# Substitutions in a minibinder against a ParE-like toxin

The target was a ParE-like toxin of a type II toxin-antitoxin system from Caenispirillum bisanense.

Target sequence: MTHLVALPRFQKAAKKMRPAEKAALHDAIRAVVADPAVGDMKVGDLAGTRVHKYRYQATQMLLAYSVSDDGGTITLQAIGTHENFYRDLKRD

Starting minibinder (86 residues): NREAEELERRFMRLFIRAMRVANEEQRKILLEVFGRFEVNRVMVMGLGALLDREEIEELLRNMRELVEEMESLEERFRRLREEAEQ

The two are predicted to dock like this:
Amino acid sequence: MTHLVALPRFQKAAKKMRPAEKAALHDAIRAVVADPAVGDMKVGDLAGTRVHKYRYQATQMLLAYSVSDDGGTITLQAIGTHENFYRDLKRD
Amino acid sequence: NREAEELERRFMRLFIRAMRVANEEQRKILLEVFGRFEVNRVMVMGLGALLDREEIEELLRNMRELVEEMESLEERFRRLREEAEQ
């Protein structure tokens, strides 16, 4: 039984999205739920975080999430574009 | 969401029944349908507060269709098992 949890930073970002942008995000979340290993596992300061890349129009978007050790919980951490995304993840 | 909870209970009952009569290849088919059902359930139950009404209805519609698909598979696999035993 899989559980999906969204952190406050993720929720704030998702609420700001326009309908078409949110639809692309929801498709990206479906991909993560269907295959939690789809995102690239990060190393160093972000060890334990996976990042799934998806497109919205001409922009590459990054979806950060983690998967619990037993695989039962997926935690949605952040959404963004390249440069500000990693900086903001490290501040938490 | 009360409907999602009811659909999950019905789906799981049908899935368990189908798995009891399924051969190895049929089990792969059942697991694929189970995975598709779970994606929709997880979205409704985990992100419900972030989804609007149309998005929730689409997920519930998908879940209803997958329950119907599981019911059809359970009936078909059960009948094939019974025919093989005659």

All structures and binding outcomes described here were computed, not measured.

Design 1. The starting binder received L51H, E58Q and L59M. Loop residue L51 had packed against target H26, while E58 and L59 in helix 3 grazed target R30. The predicted effect on affinity was strongly detrimental. No reliable bound arrangement emerged, so the cause was unclear, although histidine may have been too polar for position 51.

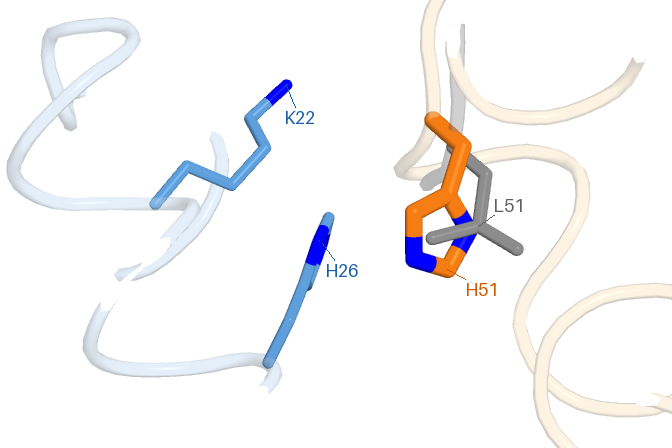
L51H beside target K22 and H26, with the old side chain gray, the new one orange and target residues blue. In every panel, a dashed line is a polar contact in that particular model; the text goes by what most predictions agree on, which may be fewer bonds.

Design 2. V39I, V42A and E74A were introduced into the starting binder. In helix 2, V39 had contacted target R30, V33 and A34, and V42 target T2, L4 and V33; E74 had no lasting contact. The modelled interface was much more stable, and this became the working design. I39 kept the same partners and A42 only L4. Binder E38 and L50 gained hydrogen bonds to target T2 and K22, respectively, and L47 reached target L76, although M43 lost target I29. A larger residue at 39 with a smaller one at 42 may have seated the helix better.

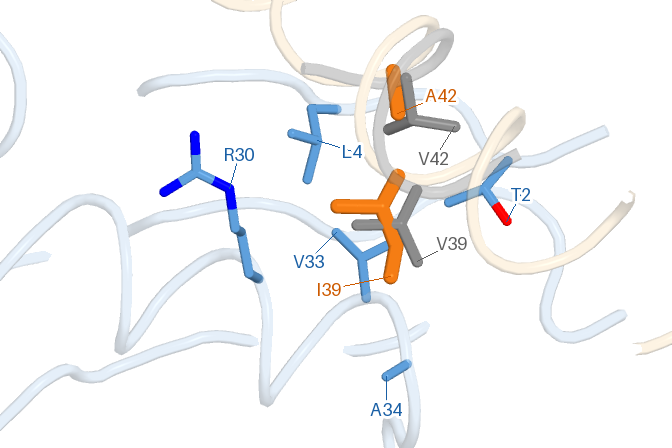
V39I and V42A with target T2, L4, R30, V33 and A34.

Design 3. R41L, M43Q and L51D came next. R41 had packed against target M1 and hydrogen-bonded to the target T2 backbone, M43 lay against target H26 and R30, and L51 brushed target K22 and H26. Predicted affinity was far lower, and the complex could not be modelled reliably. Polar groups at 43 and 51 may have weakened packing around H26.

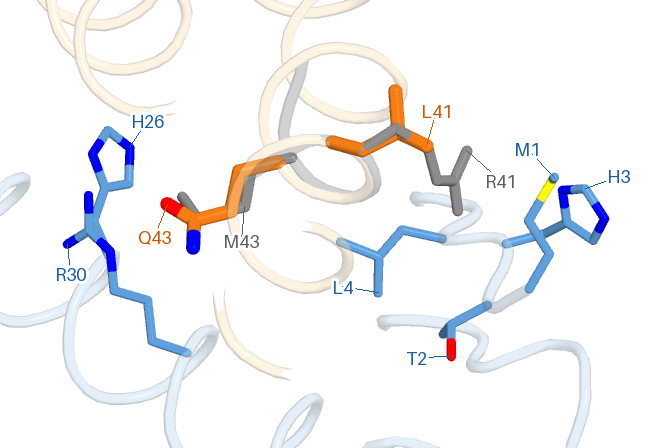
M43Q and R41L overlaid on the earlier pose, near target M1, T2, H26 and R30.

Design 4. This design combined E8L, E38I, L50D and E55Q. E8 and E38 had touched target M1, with E38 also bonding to the target T2 backbone. L50 had packed against target F10, Q11 and K15, and E55 formed a salt bridge with target K22. The binder was predicted to be severely impaired relative to the working design, with no dependable placement. Putting a charge beside the F10 ring was one plausible cost, and losing the salt bridge another.

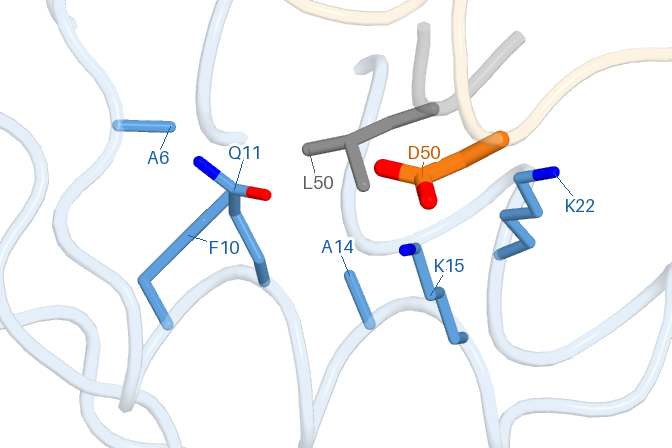
L50D overlaid on the earlier pose, near target F10, Q11 and K15.

Design 5. The substitutions were R41K, M43N, G46F and L50Y. G46 had lain just against target L4, between the contacts of M43 with target H26 and L50 with target F10; R41 adjoined target M1. Computed binding was greatly impaired, and the binder's position was unresolved. Glycine lets a helix approach a surface closely, so a ring at 46 may have obstructed the fit.

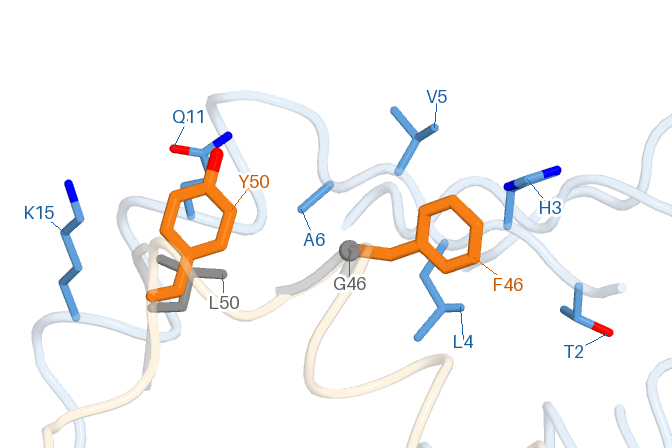
L50Y and G46F overlaid on the earlier pose, near target L4, A6, Q11 and K15.

Design 6. R41Y, L47F and L51V were tested together. L47 had occupied a hydrophobic patch of target L4, I29 and L76, while R41 touched target M1 and L51 skimmed target H26. Binding was expected to be far worse than that of the working design. No trustworthy complex was obtained, but a rigid phenylalanine may have fitted the patch poorly.

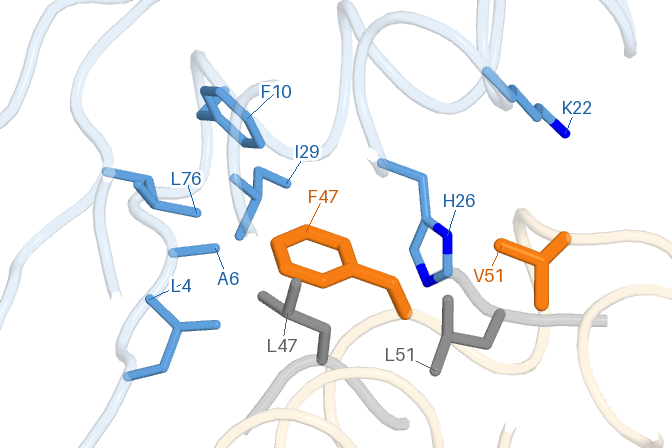
L47F and L51V near target L4, H26, I29 and L76.

Design 7. E8Q, R41K and M43A altered two residues contacting target M1 and the methionine lying against target H26 and R30. The computed effect on affinity was strongly detrimental, without a well-defined complex. Alanine would remove most of the packing surface at 43, though the other substitutions could have contributed.

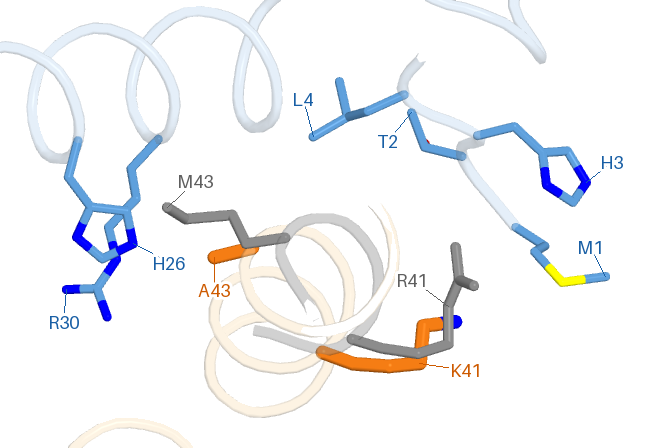
M43A and R41K near target M1, T2, H26 and R30.

Design 8. This design carried E38Q, L50F, E55P and L59A. The original residues had contacted target M1 and T2 (E38), F10, Q11 and K15 (L50), K22 and H26 (E55), and marginally R30 (L59). The modelled interface was much less stable. Q38 lost the hydrogen bond, F50 exchanged F10 for target A6, P55 kept only H26, and A59 had no steady contact. A new salt bridge from binder D52 to K22 apparently did not compensate, and proline may also have disturbed helix 3.

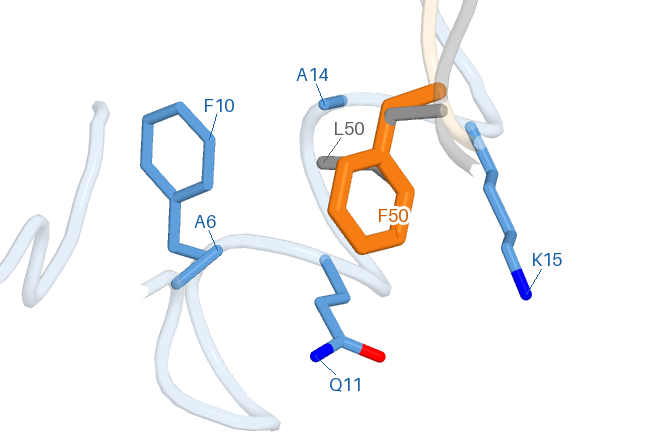
L50F with target A6, F10, Q11 and K15.

Design 9. L51M alone replaced the loop leucine that had lightly touched target K22 and H26. Predicted affinity was higher, and this became the working design. M51 packed against H26, suggesting that a long, flexible, nonpolar chain reached the ring better than branched leucine.

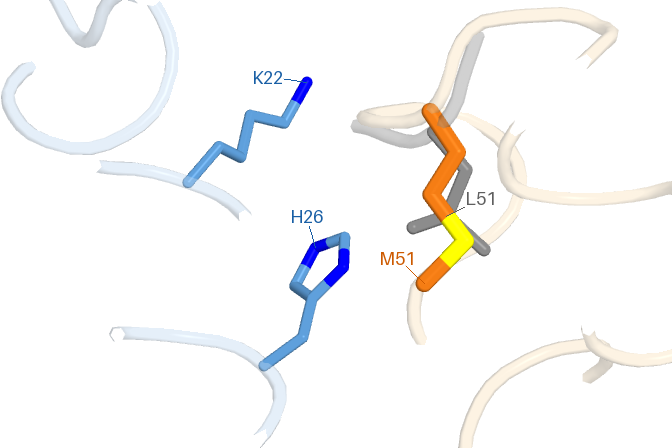
L51M with target K22 and H26.

Design 10. E38K, L50I and L59Q changed the hydrogen-bond partner of target T2, the leucine against target F10, and a marginal contact with target R30. The binder was predicted to be impaired relative to the working design. K38 touched T2 without the bond, and I50 traded F10 for target A14. Q59 hydrogen-bonded to R30, while binder M43 shifted from R30 to target I29. The losses at T2 and F10 may have outweighed the new bond.

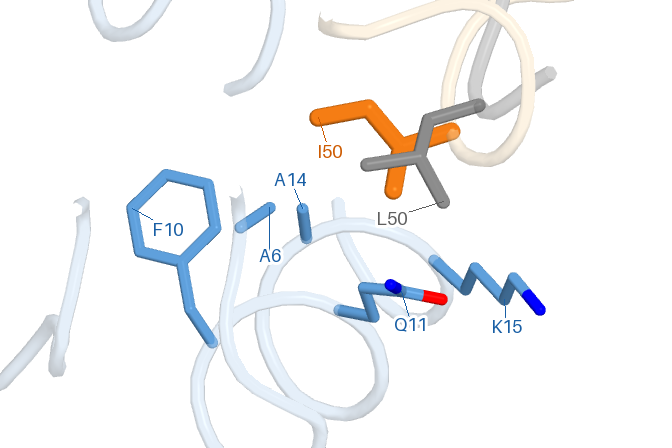
L50I with target F10, Q11, A14 and K15.

Design 11. E38Q, R41M, L47M and L50R were combined. E38 and R41 had both bonded to the target T2 backbone, while L47 and L50 covered target L4, I29, L76 and F10. Computed binding was severely impaired, and no credible arrangement was found. Arginine at 50 would bring positive charge near target K15, one of several possible penalties.

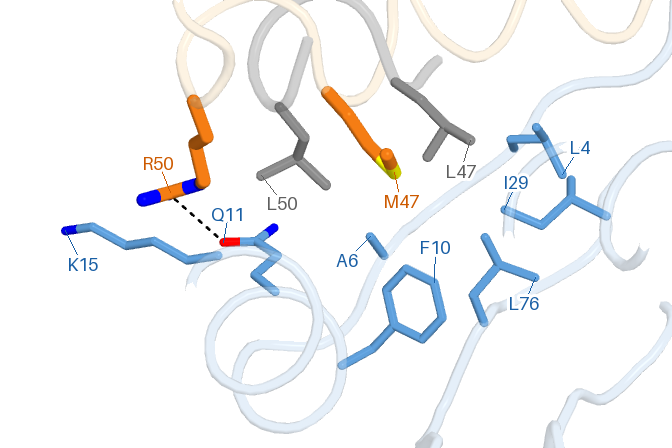
L47M and L50R near target L4, F10, K15 and I29.

Design 12. I39L, G46W and L50F altered helix 2 where it met target V33, L4 and F10, respectively. Binding was predicted to be far worse than that of the working design, with no reliable placement. As in design 5, aromatic rings at 46 and 50 may have crowded the interface.

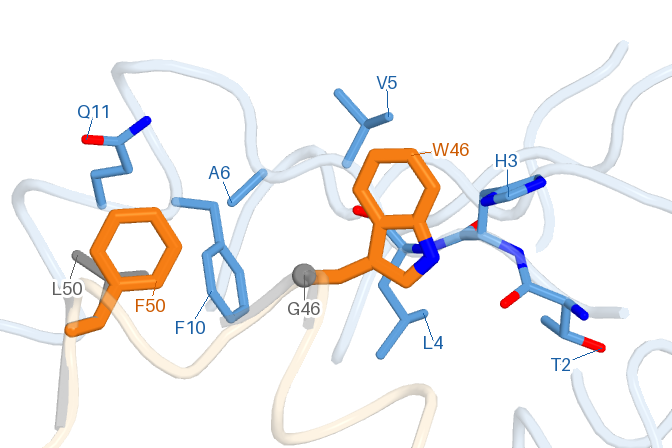
L50F and G46W overlaid on the earlier pose, near target L4, A6, F10 and Q11.

Design 13. The substitutions were E38S, L47I and L59D. E38 had bonded to the target T2 backbone, L47 contacted target L4, I29 and L76, and L59 grazed target R30. The predicted effect on affinity was beneficial, and this became the working design. S38 preserved the bond, I47 kept L4 and I29, and D59 formed a salt bridge with R30. Binder R41 gained a hydrogen bond to target H3, and A42 and M43 gained packing, while L50 and E55 lost target K22. Charge pairing with R30 plausibly helped, but was not tested alone.

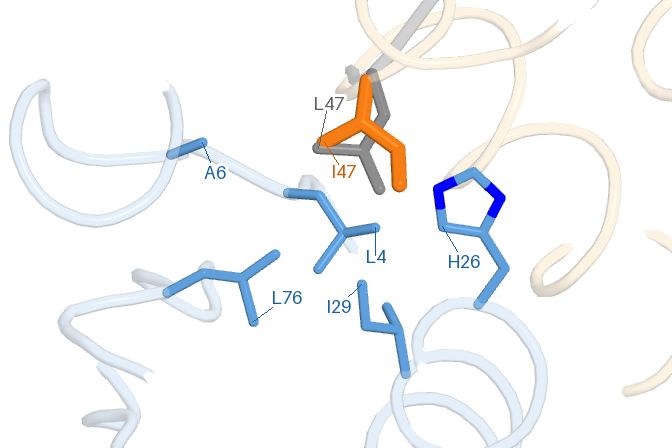
L47I with target L4, I29 and L76.

Design 14. E8Q, I47R and E55G followed. E8 had touched target M1 and I47 target L4 and I29, while E55 hydrogen-bonded to target H26 and paired with target R30. The modelled interface was much less stable. Q8 retained M1, R47 made backbone hydrogen bonds with target L4 and A6, and G55 scarcely reached H26. New polar contacts from binder N40 and D59 apparently could not offset the lost hydrophobic packing and salt bridge.

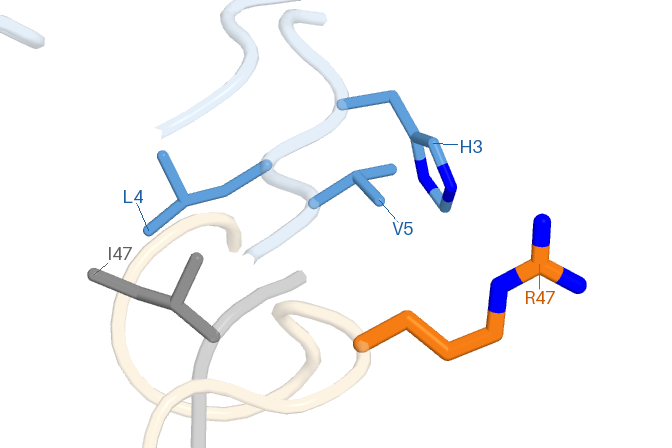
I47R near target H3, L4 and V5, with the previous binder overlaid on the new pose.

Design 15. This design introduced E6R, F34K, G35L and R41H. E6 and G35 had no persistent target contacts, F34 and R41 packed against target M1, and R41 also bonded to target H3. Predicted affinity was higher, and this became the working design. R6 and K34 made no steady contact, L35 brushed target A34, and H41 kept only M1. These contacts did not explain the gain, although replacing glycine may have stabilized helix 2.

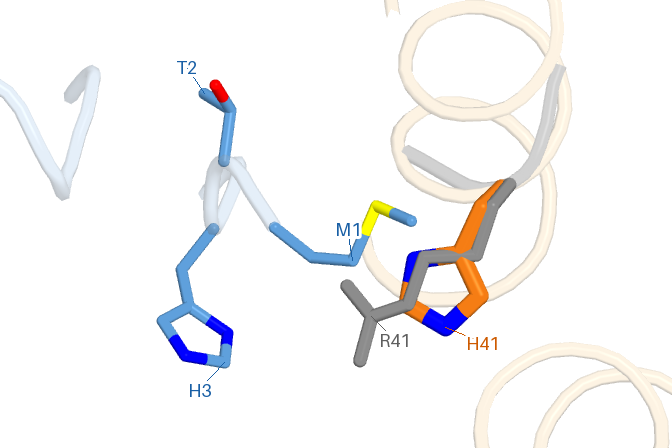
R41H with target M1, T2 and H3.

Design 16. F37M replaced a helix 2 residue that packed against target M1. The binder was predicted to be essentially unchanged in binding, and the substitution was not retained. M37 still contacted M1, and binder S38 gained a hydrogen bond to the target T2 backbone. Either nonpolar side chain appeared adequate at 37.

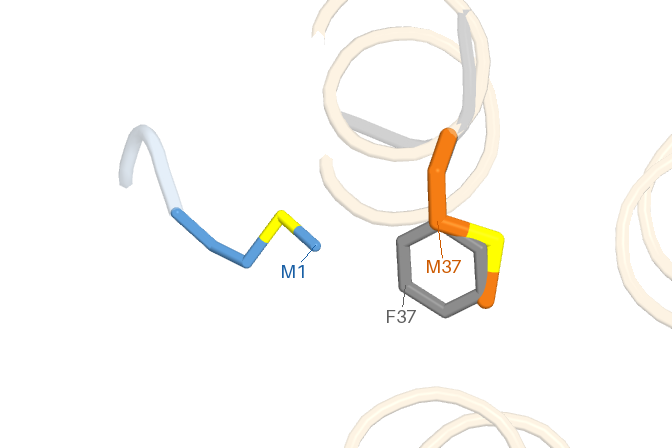
F37M with target M1.

Design 15 was the best overall, with a confidently modelled interface and far better predicted binding than the start. It carried the substitutions of designs 2, 9, 13 and 15.

Final sequence: NREAERLERRFMRLFIRAMRVANEEQRKILLEVKLRFSINHAMVMGIGALMDREEIEEDLRNMRELVEEMESLAERFRRLREEAEQ

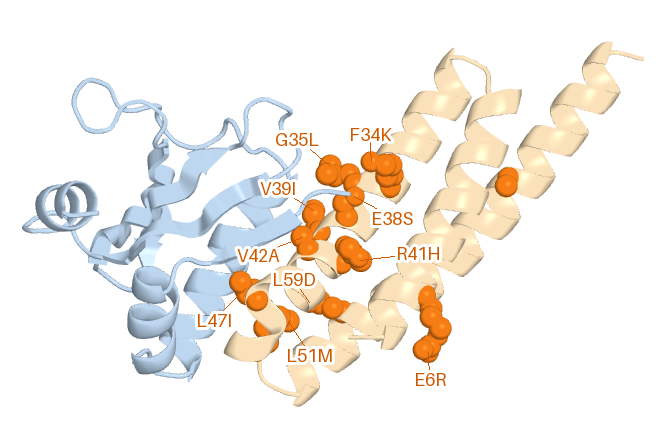
The final complex, with the target pale blue, the binder pale orange and side chains differing from the start as orange spheres.

The predictions favored a largely nonpolar face on binder helix 2: I39 and a small A42 against target V33, M43 against target H26, I29 and R30, leucine or isoleucine at 47 against target L4, and L50 against target F10, Q11 and K15. Binder E8, F11, M12, F37 and H41 surrounded target M1. Beyond helix 2, the predictions favored M51 and E55 at target H26 and an acidic D59 opposite target R30.

They disfavored aromatic residues at 46, 47 and 50, charges at 47 and 50, polar or truncated side chains at 43, polar residues at 51, and loss of the glutamate at 55. Only L51M and F37M were tested singly, so the other preferences remained inferences from combined substitutions.